The target was a DUF7659 family protein from Pseudoalteromonas, possibly a single domain of it.

Target sequence: MSLQNYLNTPMGILYSEMGAFFSFSSEQFNKKKVENTIYVSLGAGLLVPKCNVKSFIEEFDKIKDAAIKQDIEDNGIDAIILRELSNYECFYTGEIEDCVEALKCYSITETQIYTVFNFHRE

Starting antibody Fv, with heavy and light chains each numbered sequentially: VH: EVKLVESEGGLVQPGSSMKFSCTASGFSYFLSTDAWVRQVPGKGLEWVANILGNGSITDYLDSLKSRFIISRDNAKNILYLQMSSLKSEDTATYYCARSGLFGYFAYWGQGTTLTVSS VL: DIVMTQSQKFMSTSVGDRVSVTCKASQNIIDPVAWYQQKPGQSPKALIYSDSLRYSGVPDRFTGSGSGTDFTLTINNVQSEDLAYFCQQNIFLRTTFGGGTKLEIK

Predicted complex (target, then binder):
């Protein structure tokens, strides 16, 4: 149902292909690292071989775009808007700004979001 | 654009508890990290705690681990810092901050001041 | 924990000068270093991330360099404000900051 459901498998493949892994300690890092490889942390515990950082970011963007496309194809724009309005509790607060920001990557406009919001406010 | 706003600070007595919140606007990815960072007047920055954007993993400055709890409400995009057994050395300005790729804090709140004094 | 050391707490300089703010890690780090600027009474602002990349809107008079344990923020054409500069690293969901370097403008 969420975008994450469309990301999990492709991201797992990306980590494997790029030699990327998560580590939250020196012990985990030393166990997982490949000898003679320089790593860069991308934050959140994610480590990527330095030579693959540019490719990793490029492929991540492609995976995100494909997941968004698949979400739209499977669920439709209105259902996605309603999902995110609920996730950000917009019906409770009366404010949609968080939903607008979350849906910018879908190219969903504030007007489209307001239309769904007002229809379901009743 | 991400905007971060800390809740109002205060003056409390030693041994008290207090909870700060930080309201954020913007999308939170599973690779996002939120943080609390504090600064004693006239001193440098001291990291307090980090939390992954999905709330699943946290870490703390070791000396604060037993007294401070970082948490998130992912649905409301609110970051919290629960502080207990407060001491005079906890007197500082507290900032919330958010990072993404490369682990740097691109977004900072305006800061909120905690004073712990008898 | 990795200790980030900025050995000079204060640096005297003049408007238009070139200065180098240094930061030393207690061990080789695998994380990119970030640099922050802080004006009195304000929150920190990101200048440099990933050792050498400028954050959006940061003038090119700020450059970052270094690797391993030794990192430098170079400031060309110093402006007329007293400002503080902090280095930072993040590894395994733990963050440490350097102690800061304040530029004192003559």
């Amino acid at each position: 149902m969420s975008l994450q459901n469309y990301l999990n498998t492709p991201m797992g493949i990306l980590y494997s292909e790029m030699g990327a892994f998560f580590s939250f300690s020196s012990e985990q890092f030393n166990k997982k690292k490949v000898e003679n490889t320089i790593y860069v942390s991308l934050g959140a515990g994610l480590l990527v071989p330095k030579c693959n950082v540019k490719s990793f970011i490029e492929e991540f963007d492609k995976i995100k775009d494909a997941a968004i496309k698949q979400d739209i194809e499977d669920n439709g724009i209105d259902a996605i808007i309603l999902r995110e309005l609920s996730n950000y509790e917009c019906f409770y607060t009366g404010e949609i700004e968080d939903c607008v920001e979350a849906l910018k990557c879908y190219s969903i406009t504030e007007t489209q979001i307001y239309t769904v919001f007002n229809f379901h406010r009743e | 654009e991400v905007k971060l706003v800390e809740s109002e600070g205060g003056l409390v007595q030693p041994g008290s508890s207090m909870k700060f919140s930080c309201t954020a606007s913007g999308f939170s990815y599973f690779l996002s990290t939120d943080a609390w960072v504090r600064q004693v007047p006239g001193k440098g920055l001291e990291w307090v705690a980090n939390i992954l954007g999905n709330g699943s993993i946290t870490d703390y400055l070791d000396s604060l681990k037993s007294r401070f709890i970082i948490s998130r409400d992912n649905a409301k995009n609110i970051l919290y810092l629960q502080m207990s057994s407060l001491k005079s050395e906890d007197t500082a300005t507290y900032y919330c901050a958010r990072s993404g790729l490369f682990g740097y804090f691109a977004y900072w709140g305006q800061g909120t001041t905690l004073t712990v004094s008898s | 924990d990795i200790v980030m050391t900025q050995s000079q707490k204060f640096m005297s300089t003049s408007v238009g000068d070139r200065v180098s703010v240094t930061c030393k890690a207690s061990q080789n780090i695998i994380d990119p270093v970030a640099w922050y600027q802080q004006k009195p009474g304000q929150s920190p602002k990101a200048l440099i991330y990933s050792d050498s990349l400028r954050y959006s809107g940061v003038p090119d008079r700020f450059t970052g360099s270094g690797s391993g344990t030794d990192f430098t923020l170079t400031i060309n054409n110093v402006q007329s404000e007293d400002l503080a500069y902090f280095c930072q690293q993040n590894i395994f969901l733990r963050t440490t900051f350097g102690g800061g370097t304040k530029l004192e403008i003559k």

All structures and effects described here were computed, and none was confirmed by experiment.

The first mutant combined heavy Gly26 to Val with heavy Phe30 to Ile. The glycine had grazed target Asp98 and Glu101, and the phenylalanine had rested on target Phe60. The mutant was predicted to bind more avidly than the start and became the working design. Val26 packed against target Glu101, and Ile30 reached both Met11 and Phe60. Nearby, heavy Phe27 gained a backbone hydrogen bond to target Tyr88, and heavy Leu31 met target Phe60. The loop probably sat more snugly, though this comparison could not divide the credit.

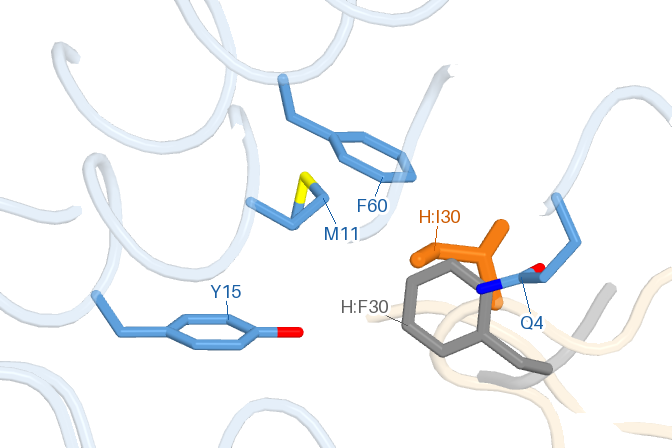
Heavy Phe30 to Ile, with the old side chain gray, the new one orange, and target Gln4, Met11, Tyr15 and Phe60 blue. Throughout, dashed lines are the polar contacts of just the one model drawn; a bond that most other predictions lack is treated as absent in the text.

Light Phe92 to Tyr changed a ring that lay against target Ser23, Phe24, Ser25, Ser26 and Phe29. Its predicted affinity came out far behind the working design's. No reliable pose emerged, so the cause was uncertain, but the site may have had no room or partner for a hydroxyl.

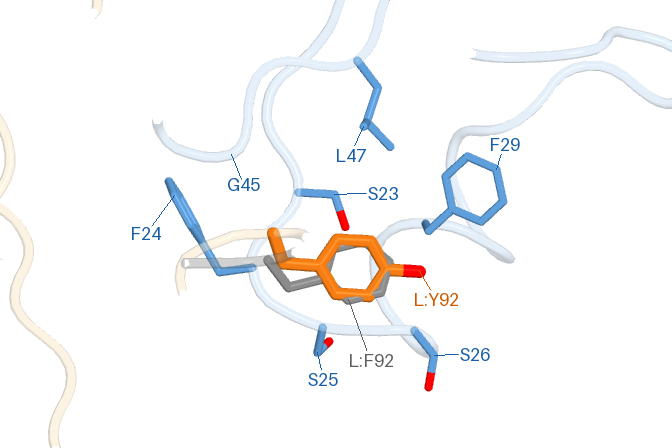
Light Phe92 to Tyr, beside target Ser23 to Ser26 and Phe29.

Heavy Tyr29 to Arg was paired with heavy Leu101 to Ile. The tyrosine had no consistent contact, while the leucine touched target Leu42 and Phe60. Together the swaps presumably made the binder far inferior to the working design. Arg29 found no steady partner, Ile101 kept only Leu42, and heavy Val26 came off target Glu101. Earlier branching may have shortened the reach of position 101, but the arginine could also have been responsible.

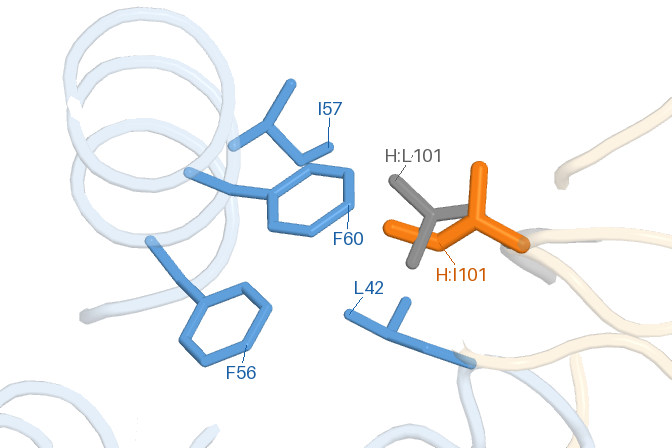
Heavy Leu101 to Ile, with target Leu42, Phe56, Ile57 and Phe60.

Light Asn90 to His replaced a residue that only brushed target Ser41, Gly43 and Ala44. The predicted binding verdict was favorable, and this became the working design. His90 packed on Ser41 and Gly43 and hydrogen-bonded to both backbones and to the serine side chain. Light Phe92 gained a backbone hydrogen bond with target Gly45, although light Ile30 lost target Phe29. The larger polar ring apparently reached a strand edge that asparagine could scarcely engage.

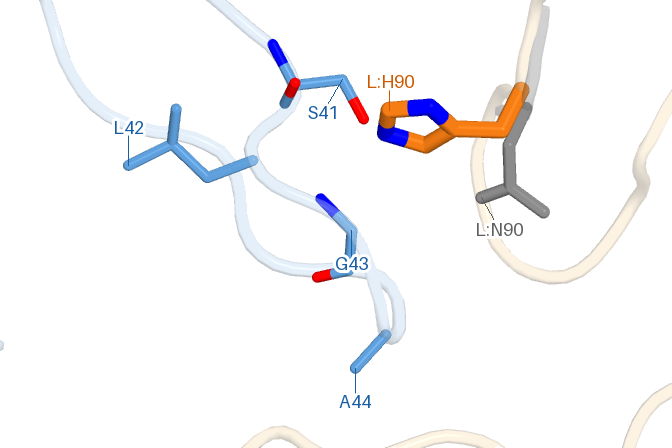
Light Asn90 to His, along target Ser41, Leu42, Gly43 and Ala44.

Heavy Val26 to Gly removed the side chain lying on target Glu101. This mutant was expected to bind much less avidly than the working design. The glycine only skimmed target Tyr88, Asp98, Glu101 and Ala102, and heavy Phe27 lost its packing on target Asn87 and Tyr88, along with its hydrogen bond. This reversal isolated the value of valine, which likely both supplied contact and steadied the loop for its neighbor.

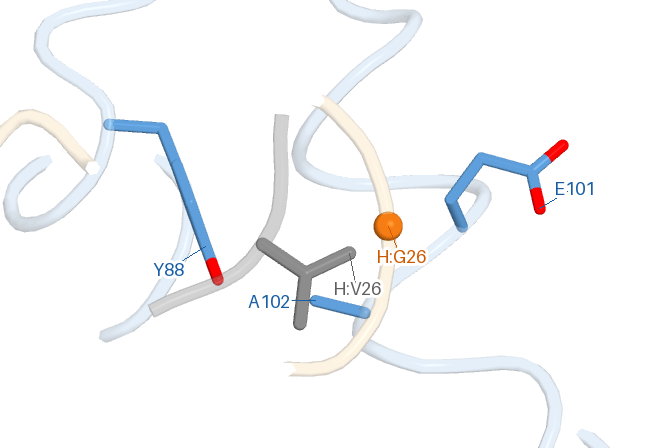
Heavy Val26 to Gly, near target Tyr88, Glu101 and Ala102.

Heavy Tyr29 to Phe took the hydroxyl off a residue with no steady target contact. Predicted affinity came out about even, and the working design kept tyrosine. Phe29 packed on target Leu7, Phe60 and Lys64, while heavy Ser25 lost target Asp98, so gain and loss may have cancelled.

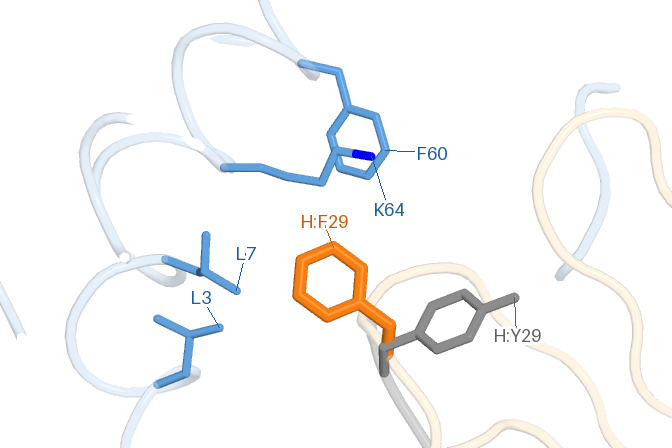
Heavy Tyr29 to Phe, with target Leu3, Leu7, Phe60 and Lys64.

Heavy Gly100 to Pro altered a CDR-H3 residue that just reached target Leu42. The swap presumably left the binder far inferior to the working design. The complex could not be placed with confidence. Proline restricts the backbone and might have distorted the loop presenting heavy Leu101 and Phe102.

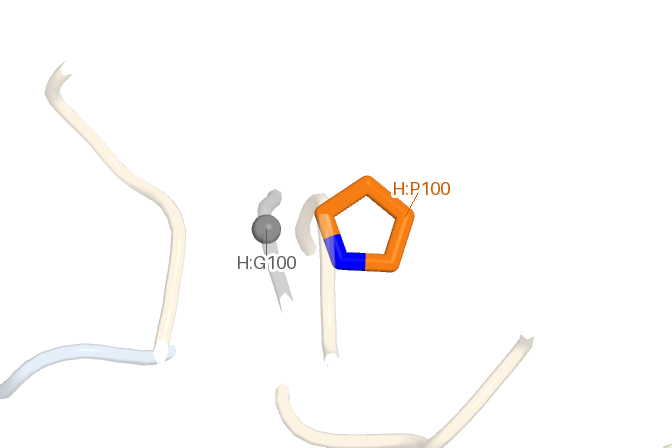
Heavy Gly100 to Pro, with no target residue close enough to be drawn.

Heavy Gly103 to Phe added a ring where glycine had lightly touched target Leu42 and Gly43. The computed verdict on binding was strongly unfavorable. Again there was no dependable pose; the loop may have needed glycine's small size or its backbone freedom.

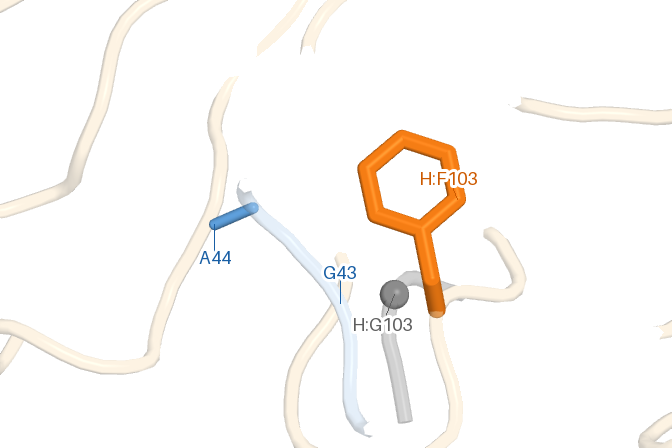
Heavy Gly103 to Phe, beside target Gly43 and Ala44.

Light Asp31 to Ser changed a residue that by then made only glancing contact with target Ser41. The mutant was predicted to bind more avidly and became the working design. Serine touched Ser41 just as faintly, and the only new packing was distant, between heavy Val26 and target Ala102. The contacts did not explain the gain, though shedding a poorly paired charge may have helped.

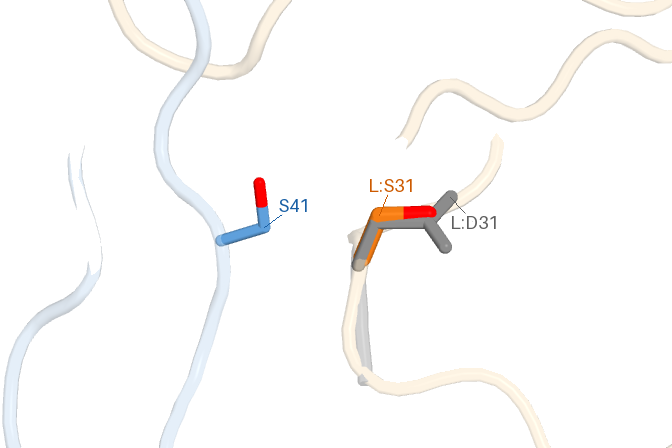
Light Asp31 to Ser, next to target Ser41.

Light Phe92 to Thr replaced the ring that now covered target Ser23 to Ser26, Phe29 and Leu47, while its backbone bonded to Gly45. Modelled affinity fell far behind the working design's. No trustworthy pose was found, but a short polar side chain probably could not fill so broad a site.

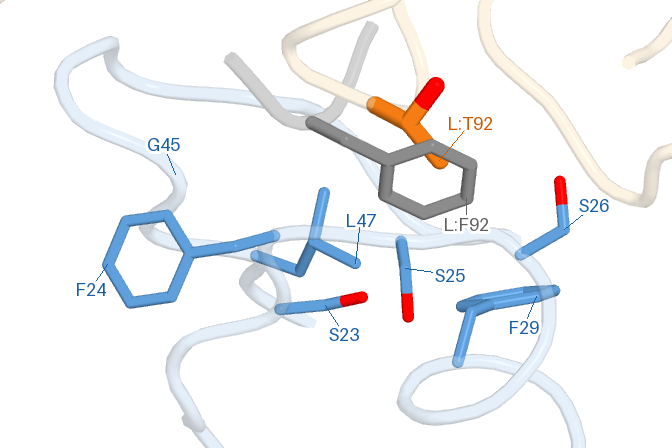
Light Phe92 to Thr, with target Ser23 to Ser26, Phe29, Gly45 and Leu47.

Heavy Phe102 to Tyr modified a residue that packed on target Leu42 and Ile57 and shared a backbone hydrogen bond with Leu42. In predicted binding it was on par with the working design, which stayed unchanged. Tyrosine preserved all these contacts, suggesting that this site had room for a hydroxyl but no particular use for one.

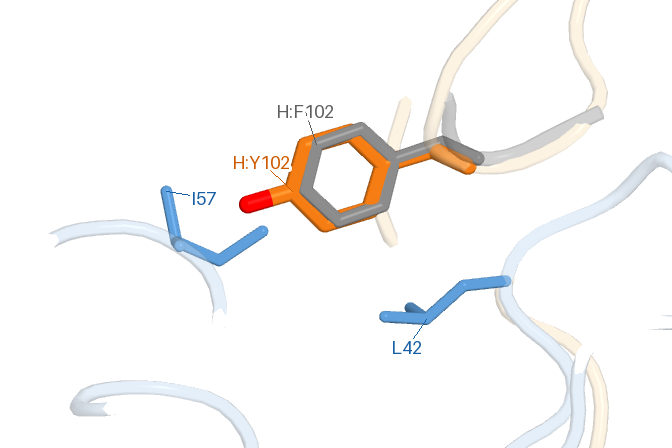
Heavy Phe102 to Tyr, against target Leu42 and Ile57.

Light Phe92 to Leu put an aliphatic side chain in place of the ring spanning target Ser23 to Ser26, Phe29 and Leu47. The predicted verdict was strongly unfavorable. Leucine held Ser23 to Ser25 and the Gly45 bond but lost Ser26, Phe29 and Leu47. Heavy Val26 also left target Ala102, and heavy Leu31 left target Phe56. Hydrophobicity alone seemed insufficient without the ring's length and flat face.

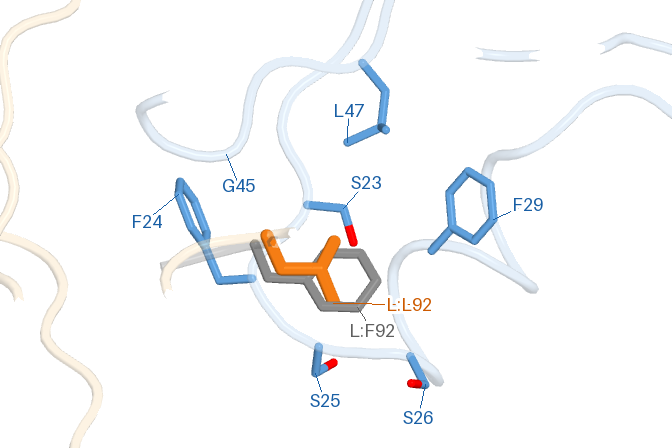
Light Phe92 to Leu, among target Ser23 to Ser26, Phe29, Gly45 and Leu47.

Heavy Ile30 to Trp enlarged the side chain resting on target Met11 and Phe60. The mutant was expected to bind less avidly than the working design. Tryptophan lost both contacts and merely grazed target Tyr15. Heavy Leu31 lost target Leu46 and Phe56, and heavy Val26 lost target Ala102, as though the bulky ring had displaced the loop.

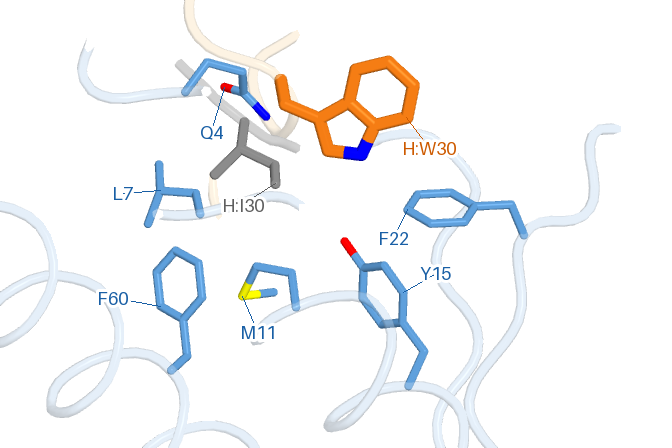
Heavy Ile30 to Trp, with target Met11, Tyr15, Phe22 and Phe60.

Heavy Thr33 to Trp was combined with light Phe92 to Leu. The threonine had barely reached target Ala44, while the phenylalanine filled its site between target Phe24, Phe29 and Leu47. Predicted affinity came out far behind the working design's, and the pose was unreliable. Leu92 had already been costly alone, so tryptophan evidently offered no rescue, but its own effect remained unclear.

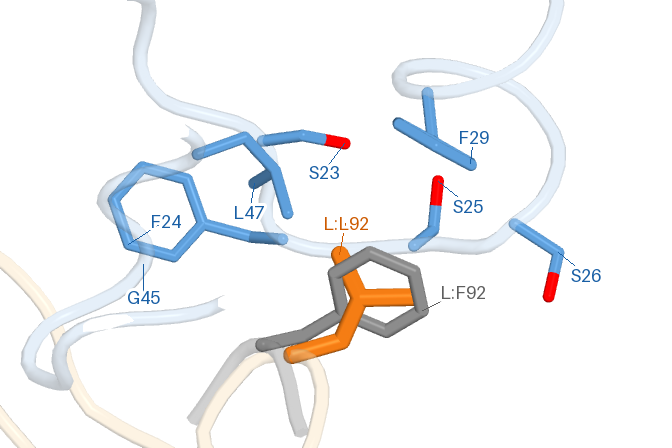
Light Phe92 to Leu, laid onto the earlier design's pose, with target Phe24, Phe29 and Leu47.

Heavy Ile30 to Leu reshaped the side chain on target Met11 and Phe60. This presumably left binding on par with the working design, and isoleucine stayed. Leucine kept both contacts and added target Leu7, suggesting that either medium-sized aliphatic residue fitted.

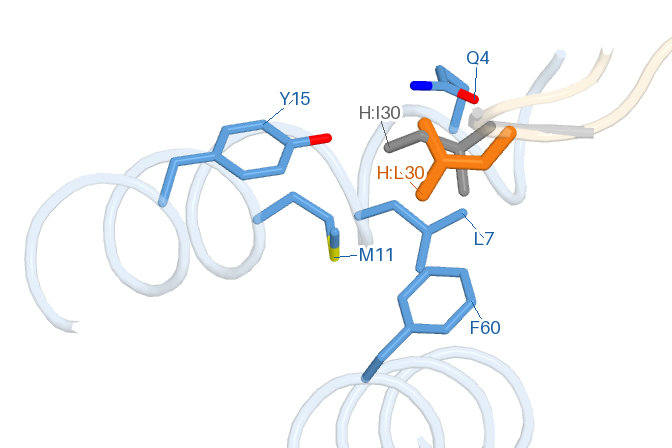
Heavy Ile30 to Leu, with target Leu7, Met11, Tyr15 and Phe60.

Light Ser31 to Asp came with light Leu93 to Ala. The serine had brushed target Ser41, and the leucine had brushed target Phe24 and Ala44. The computed binding verdict was strongly unfavorable, with no convincing pose. Earlier designs had docked with Asp31, so the alanine or the combination probably contributed. Leu93 may have supported its loop despite touching little of the target.

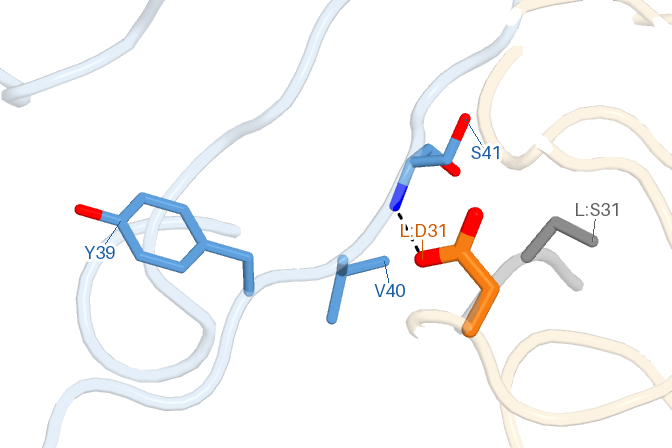
Light Ser31 to Asp, beside target Tyr39, Val40 and Ser41.

The best design overall carried heavy Gly26 to Val, heavy Phe30 to Ile, light Asp31 to Ser and light Asn90 to His. It was predicted to bind far better than the start, with a confidently modelled interface.

Final sequence: VH: EVKLVESEGGLVQPGSSMKFSCTASVFSYILSTDAWVRQVPGKGLEWVANILGNGSITDYLDSLKSRFIISRDNAKNILYLQMSSLKSEDTATYYCARSGLFGYFAYWGQGTTLTVSS VL: DIVMTQSQKFMSTSVGDRVSVTCKASQNIISPVAWYQQKPGQSPKALIYSDSLRYSGVPDRFTGSGSGTDFTLTINNVQSEDLAYFCQQHIFLRTTFGGGTKLEIK

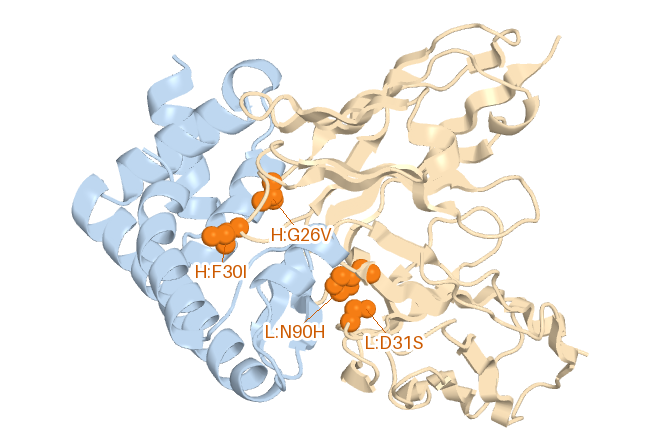
The whole final complex, with the target pale blue, the binder pale orange and side chains that differ from the start as orange spheres.

The predictions favored a binder that hydrogen-bonded along target Ser41 to Gly45 and packed hydrophobic side chains around that stretch. Light His90, the backbones of light Ile30 and Phe92, and the backbone of heavy Phe102 supplied those bonds. Light 92 called for phenylalanine against target Phe24, Phe29 and Leu47, and light 31 did better with serine than aspartate. Heavy 102 accepted phenylalanine or tyrosine on target Leu42 and Ile57, and heavy 30 suited isoleucine or leucine on target Met11 and Phe60, with heavy Leu31 and Leu101 packing nearby. Heavy Val26 lay on target Glu101 and Ala102 and appeared to hold heavy Phe27 against target Tyr88.

The predictions argued against tyrosine, threonine or leucine at light 92, glycine at heavy 26, tryptophan at heavy 30, proline at heavy 100 and phenylalanine at heavy 103. Heavy Arg29, Trp33 and Ile101 and light Ala93 appeared only in losing pairs, so each remained suspect without having been judged alone.